Side chain changes in a nanobody against an HxlR-type protein

The target was an HTH hxlR-type domain-containing protein from Bacilli.

Target sequence: MKKEYNNRIEVVLDVIGGKWKSHILYHLTSGPTRTGELKRLVTGITQKMLTEQLKELEKDGLVSRKVYNQVPPKVEYSLTEQGESLKKGLKVLCDWGSDYIKHKYPNGEVIVKEDDHI

Starting nanobody, numbered sequentially rather than by an antibody scheme: QWQLVESGGGLVQAGGSLRLSCTASGFTFEDFDFGWYRQTAGNEREWVAWIFLDGIPAYADSVKGRFTISRDNAKNTVYLQMNSLKPEDTAVYYCAALDDSKPPSPGNLYWGQGTPVTVSS

This is the structural model for those sequences.
Amino acid sequence: MKKEYNNRIEVVLDVIGGKWKSHILYHLTSGPTRTGELKRLVTGITQKMLTEQLKELEKDGLVSRKVYNQVPPKVEYSLTEQGESLKKGLKVLCDWGSDYIKHKYPNGEVIVKEDDHI
Amino acid sequence: QWQLVESGGGLVQAGGSLRLSCTASGFTFEDFDFGWYRQTAGNEREWVAWIFLDGIPAYADSVKGRFTISRDNAKNTVYLQMNSLKPEDTAVYYCAALDDSKPPSPGNLYWGQGTPVTVSS
Repeated sequence: MKKEYNNRIEVVLDVIGGKWKSHILYHLTSGPTRTGELKRLVTGITQKMLTEQLKELEKDGLVSRKVYNQVPPKVEYSLTEQGESLKKGLKVLCDWGSDYIKHKYPNGEVIVKEDDHI
Repeated sequence: QWQLVESGGGLVQAGGSLRLSCTASGFTFEDFDFGWYRQTAGNEREWVAWIFLDGIPAYADSVKGRFTISRDNAKNTVYLQMNSLKPEDTAVYYCAALDDSKPPSPGNLYWGQGTPVTVSS
């Protein structure tokens, strides 16, 4: 995090901006998820990029990594309380995206493959 | 045709060190978790250390502070640095692999052939 920003949207972009972070957060709204499953859900991400993005999201307090003491050990990523607070904003953005496609491409030229779970 | 090949085992005196290696082939190495188990005669295999695909390790309480697991994705190799060895560490050490997309259960593990480690008093 920087010591100062010019405006509030700069904070949002610094914390959840880029190609992958909002996509990861979108899928984590469904609950605790193992890394391999996240890679499958976030289509096109490499394992290296997923690891880097999760590390940054954890540093920024939006996701938490939990190791379960079992044999073999298990790790899951979840939204923190602060990460959960983003769900409402993500829903607004997803709704805007759906409306945008419907208006700009009314003949089904653009397809969204997944049903919205939020 | 996957393969896990352990090496680096041997005889060492108490207080000594050994470094075990496990070279994997036939896997998409970066998508797998890896770990080390050990087994003494007549007993079940005991978990020792684990390294997740993101490079973060986990350890059994009995080896914390003495053993370090690491991975080198460029060499498709997992290492176990064993320091301050005790006679209780004497066992056959097995490399294990798990496709991270699969449930983490013993039945989903891929196993190496094992490398013996003997720690003399």

All structures and binding effects here were predicted, so experiments might show something different.

The first design, L53->T + P104->A, was predicted to strengthen binding greatly over the starting nanobody. In the binder's CDR2 loop, L53 had rested against target T35 and Q47. The smaller, polar threonine kept only Q47 but formed a hydrogen bond with it. In CDR3, A104 lay against target K74, as the proline had, and added a backbone hydrogen bond to target Q70. Nearby, binder D100 gained a salt bridge with target R34 and binder P106 met target P72, while binder S101 lost its backbone bond to R34. Either change could have driven the gain, and both were carried forward as the baseline.

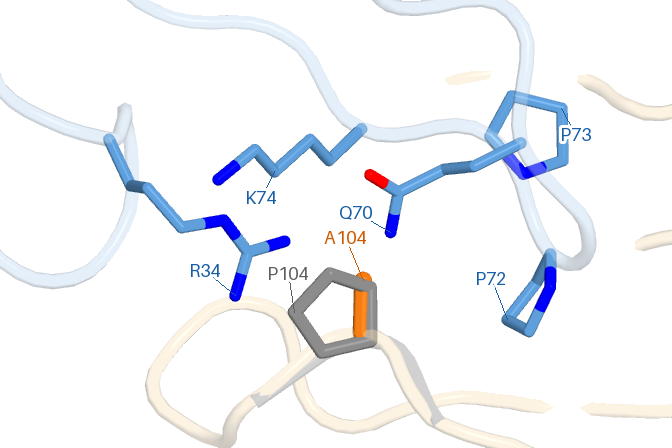
Binder change P104->A, with the old side chain in gray, the new one in orange, and target R34, Q70, P72, P73 and K74 in blue. Throughout, dashed lines are the polar contacts of just the one model drawn; the text counts only contacts that most of the models share.

E30->D + A104->P came out ahead of that baseline in the prediction. The restored proline kept the backbone bond to target Q70 and the contact with K74, and also leaned on target R34. In CDR1, the shorter D30 only grazed target Q47, where glutamate had made fuller contact, and binder L109 eased away from target P72. Proline restricts the backbone and may have steadied CDR3, though this pair could not separate the two effects. The design became the new baseline.

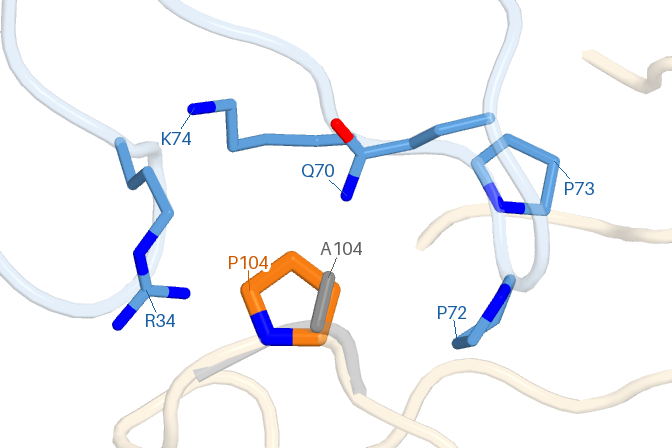
Binder change A104->P beside target R34, Q70, P72, P73 and K74.

T53->Q + S105->M was expected to reduce affinity sharply. Glutamine still touched target Q47 but lost the hydrogen bond that threonine had made, perhaps because its polar group sat too far out. Binder position 105 only brushed target P72 as either serine or methionine, and binder L109 regained its contact there. The lost bond was the likelier cause, and neither change was kept.

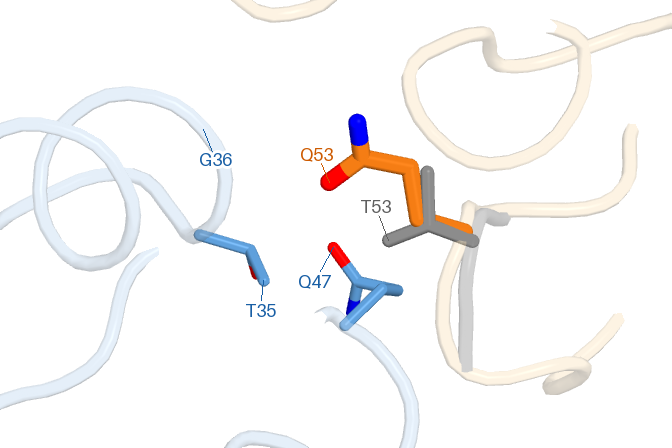
Binder change T53->Q near target T35, G36 and Q47.

With D100->H + L109->M, the nanobody underperformed badly in silico. Histidine preserved the hydrogen bonds to target R34 and G36 and added one to T35, but gave up the salt bridge with R34. M109 settled against target P72. Elsewhere, binder D31 lost its salt bridge with target K39, binder D54 its hydrogen bond to target Y77, and binder K102 its backbone bond to R34. Fitting a bulky ring at position 100 may have strained the wider interface, although the methionine could not be ruled out. The baseline stood.

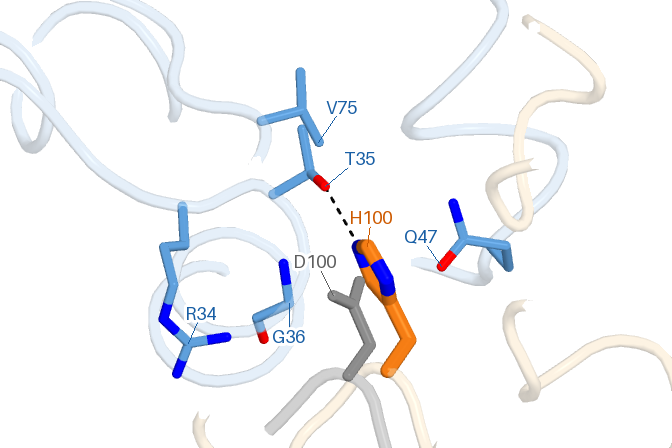
Binder change D100->H among target R34, T35, G36, Q47 and V75.

S101->E was predicted to be harmless, leaving binding about the same. Serine had only skimmed target R34 and G36, whereas glutamate made a backbone hydrogen bond to R34 and lay against target G36 and R40. The extra contacts brought no clear benefit, for reasons the structure did not reveal, so serine stayed.

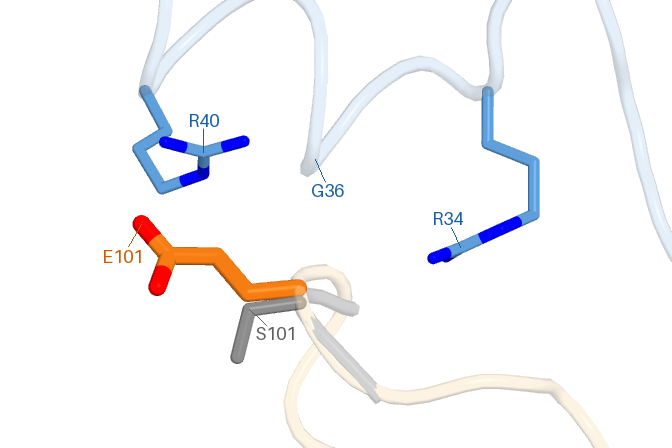
Binder change S101->E with target R34, G36 and R40.

F52->S + S101->T fell far behind in the prediction and was dropped. In the baseline, binder F52 covered a patch formed by target V67, P73, K74 and V75, a largely nonpolar surface well suited to an aromatic ring, while S101 hardly reached the target. The changed nanobody could not be placed reliably, so there were no new contacts to read. Since position 101 had just tolerated glutamate, losing the ring was the more plausible cause.

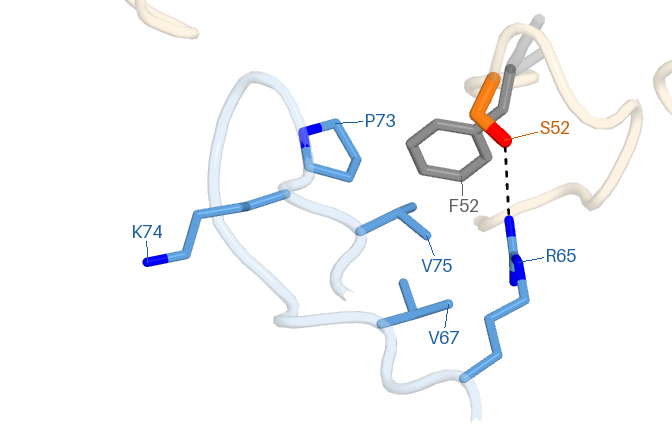
Binder change F52->S with target R65, V67, P73, K74 and V75.

P104->D was predicted to weaken binding. Proline had touched target R34 and K74 and made a backbone bond to Q70, but aspartate found no lasting contact. The loss spread along CDR3: binder D100 and K102 both gave up their backbone bonds to target R34, and binder P106 left target P72. This suggested that the proline helped hold its neighbors in position, and it remained in the baseline.

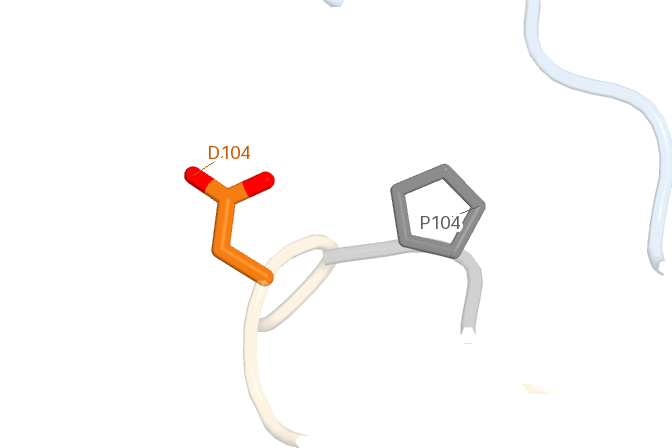
Binder change P104->D, with the old binder laid onto the new pose.

F52->R was expected to reduce affinity greatly. Where phenylalanine had sat on target V67, P73, K74 and V75, arginine yielded no trustworthy binding arrangement. This time the change stood alone, so position 52 was responsible. Arginine is large but also flexible and positively charged, probably a poor match for a nonpolar patch with a lysine in it. F52 was retained.

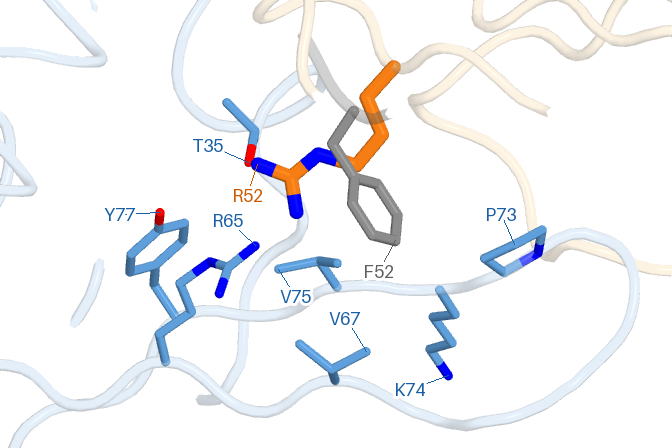
Binder change F52->R with target residues including R65, V67, P73, K74 and V75.

D30->E + S101->A came out about level with the baseline in the prediction. Either acid at binder position 30 made only glancing contact with target Q47, and alanine skirted target R34 and G36 much as serine had. Binder L109 returned to target P72. Both changed positions appeared to be tolerant sites at the rim of the interface, and the baseline was left as it was.

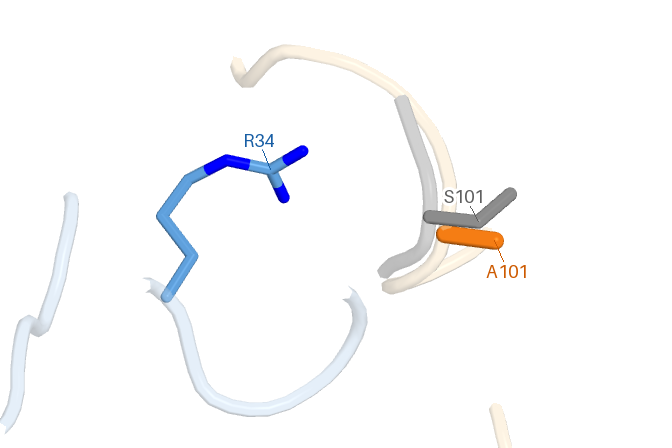
Binder change S101->A next to target R34.

T53->L, a return to the starting residue, was predicted to be very harmful. Leucine touched both T35 and Q47 on the target but had no side chain group to hydrogen bond with Q47, and binder P106 lost its contact with target P72. This single change showed that threonine mattered in its own right, so it was kept. Against these polar target residues, a well-placed hydroxyl seemed to be worth more than added hydrophobic surface.

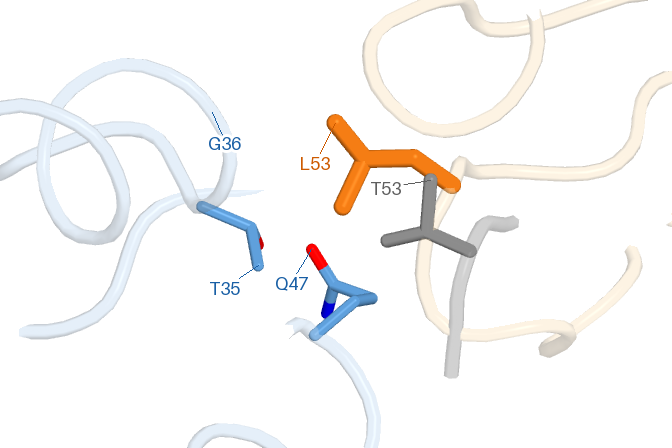
Binder change T53->L near target T35, G36 and Q47.

D31->S + I56->Y underperformed in silico. Binder D31 had lain against target K39 and formed a salt bridge with it, while the neutral serine scarcely reached K39 or Q47. Tyrosine at binder position 56 rested on target R65 just as isoleucine had. The missing charge pair offered the simplest explanation, though the two changes were not tested apart. Neither was carried forward.

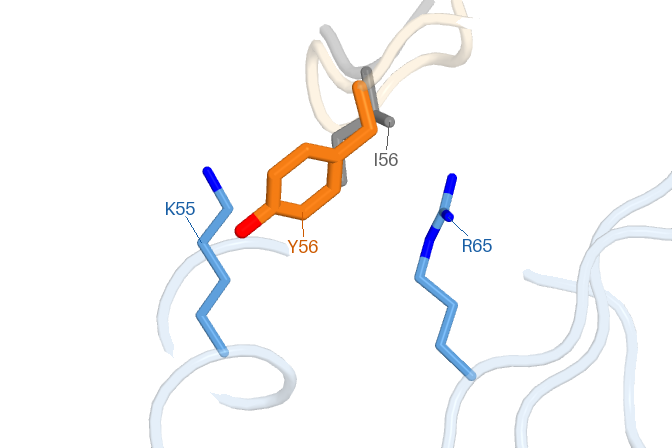
Binder change I56->Y beside target K55 and R65.

P103->S + P104->S was expected to reduce affinity. Binder P103 had been only marginally in touch with target R34, and its replacement met target E37. S104, however, held none of the proline's contacts with target R34, Q70 and K74. As with aspartate at that position, binder D100 and K102 lost their backbone bonds to R34, and binder P106 came off target P72. The repeated pattern supported a role for P104 in shaping the loop, and both prolines stayed.

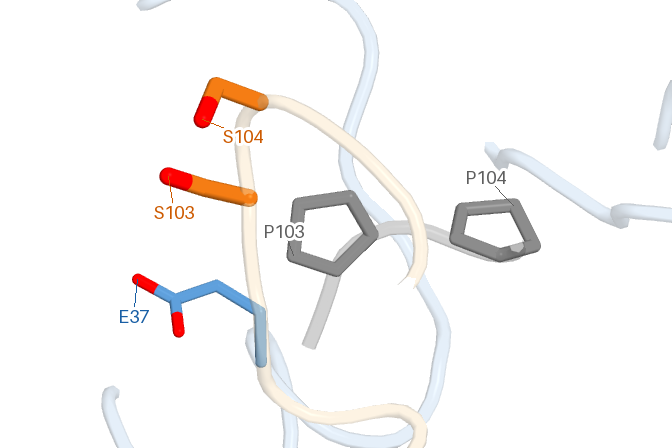
Binder changes P103->S + P104->S near target E37, with the old binder laid onto the new pose.

For T53->L + A58->L, binding was predicted to weaken greatly. L58 reached target V67 and P73, where alanine had only brushed P73, and binder L109 met target P72. Against that, binder W47 lost target V71, and L53 again traded the hydrogen bond to target Q47 for contact with T35. T53->L had produced a large drop alone, so the most that could be said of L58 was that it failed to compensate. The pair was set aside.

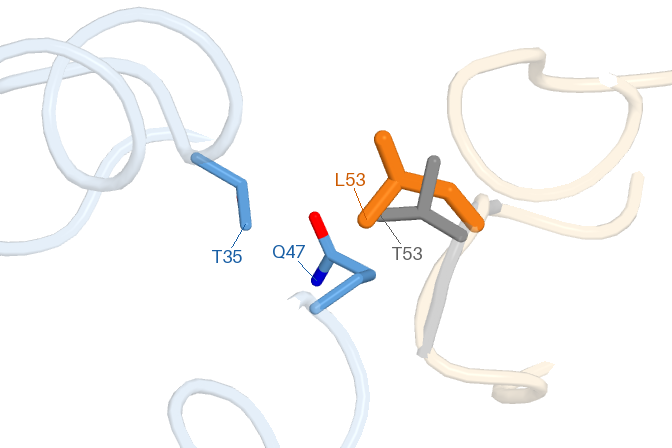
Binder change T53->L with target T35 and Q47.

I56->K was expected to leave affinity roughly unchanged. Lysine lay along target R65 as isoleucine had, although this brought two positive charges close together. Its long hydrocarbon stem may have preserved enough of the contact to make the repulsion tolerable. With no gain, the baseline kept isoleucine.

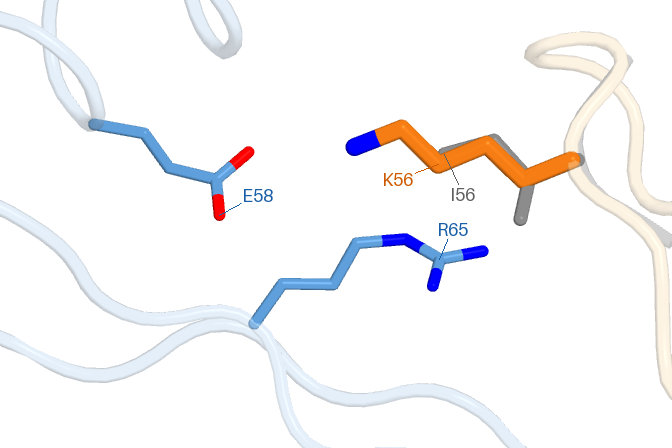
Binder change I56->K near target E58 and R65.

D100->T outperformed the baseline in silico. Threonine kept the backbone hydrogen bond to target R34 but gave up the salt bridge with it, along with the hydrogen bond and packing at target G36. The contacts therefore did not explain the gain. One possibility was that a small, neutral side chain cost less to draw out of water than aspartate did. This design became the baseline.

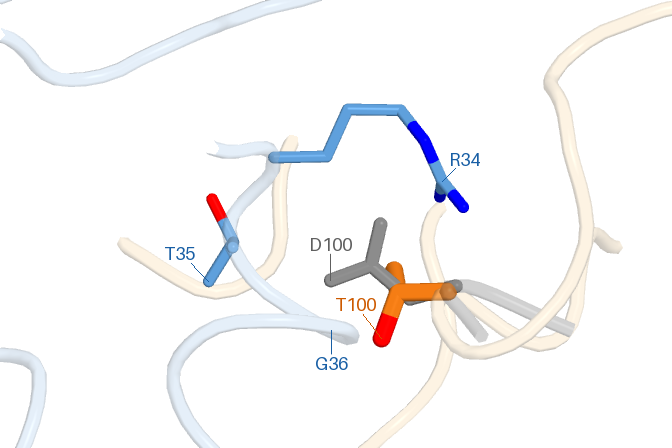
Binder change D100->T beside target R34, T35 and G36.

I56->K, now made on the baseline carrying T100, came out far behind in the prediction. Lysine left target R65 for a salt bridge with target E58, and the nanobody shifted on the target. In the binder's framework, Y37 gained a hydrogen bond to the backbone of target Q70, and W47 picked up target V67 and N69. In CDR1, however, D30 lost target Q47, and D31 lost both its packing and its salt bridge with target K39. The new contacts apparently did not repay those losses, and the change was rejected. A substitution tolerated on one background had been costly on a nearly identical one.

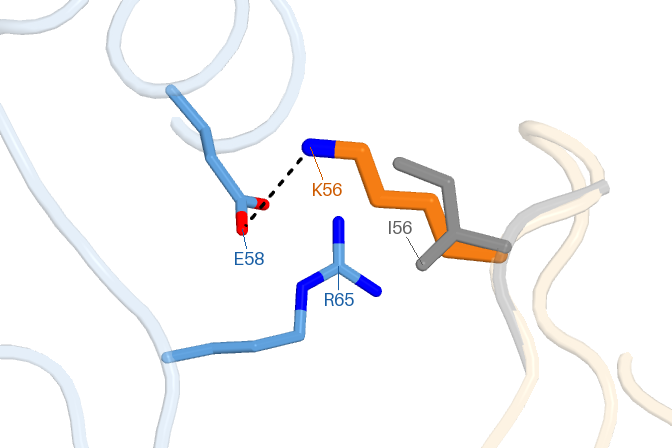
Binder change I56->K with target E58 and R65, the old binder laid onto the new pose.

The best design overall carried E30->D + L53->T + D100->T relative to the start, with position 104 back at proline. It was predicted to bind far more strongly than the starting nanobody, and its interface was modelled with confidence.

Best design: QWQLVESGGGLVQAGGSLRLSCTASGFTFDDFDFGWYRQTAGNEREWVAWIFTDGIPAYADSVKGRFTISRDNAKNTVYLQMNSLKPEDTAVYYCAALDTSKPPSPGNLYWGQGTPVTVSS

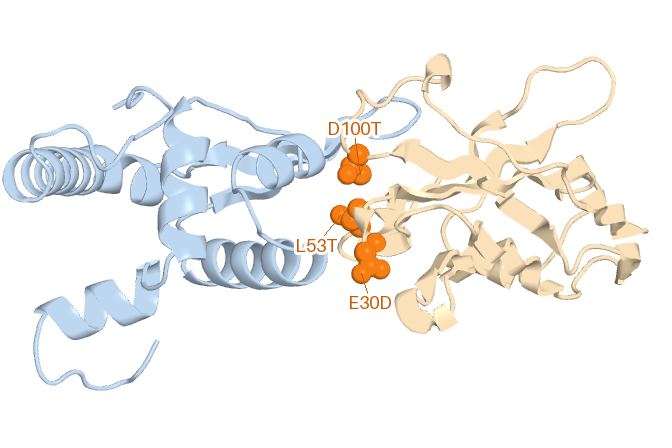
The whole final complex, with the target in pale blue, the binder in pale orange, and the side chains changed by E30->D + L53->T + D100->T as orange spheres.

Taken together, the predictions favored a binder with an aromatic center. Binder F52 covered target V67, P73, K74 and V75, and designs with serine or arginine there lost any reliable fit. Binder Y37, W47 and W50, which were never varied, lined the target loop from V71 to P73. Around that center, the predictions favored short polar side chains: most clearly threonine at 53, bonded to target Q47, and probably aspartate at 31, paired with target K39. Binder D54, also untested, linked target R65 and Y77.

In CDR3, the preference was for proline at 104 and the small, neutral threonine at 100, with binder positions 100 and 102 holding target R34 through backbone hydrogen bonds. Binder positions 30 and 101 appeared to allow some variety. The predictions argued against leucine and probably glutamine at 53, aspartate and probably serine at 104, possibly histidine at 100, and lysine at 56 alongside T100. Preserving the aromatic center, the hydrogen bond to target Q47 and the shape of CDR3 seemed to count for more than adding contacts at the rim.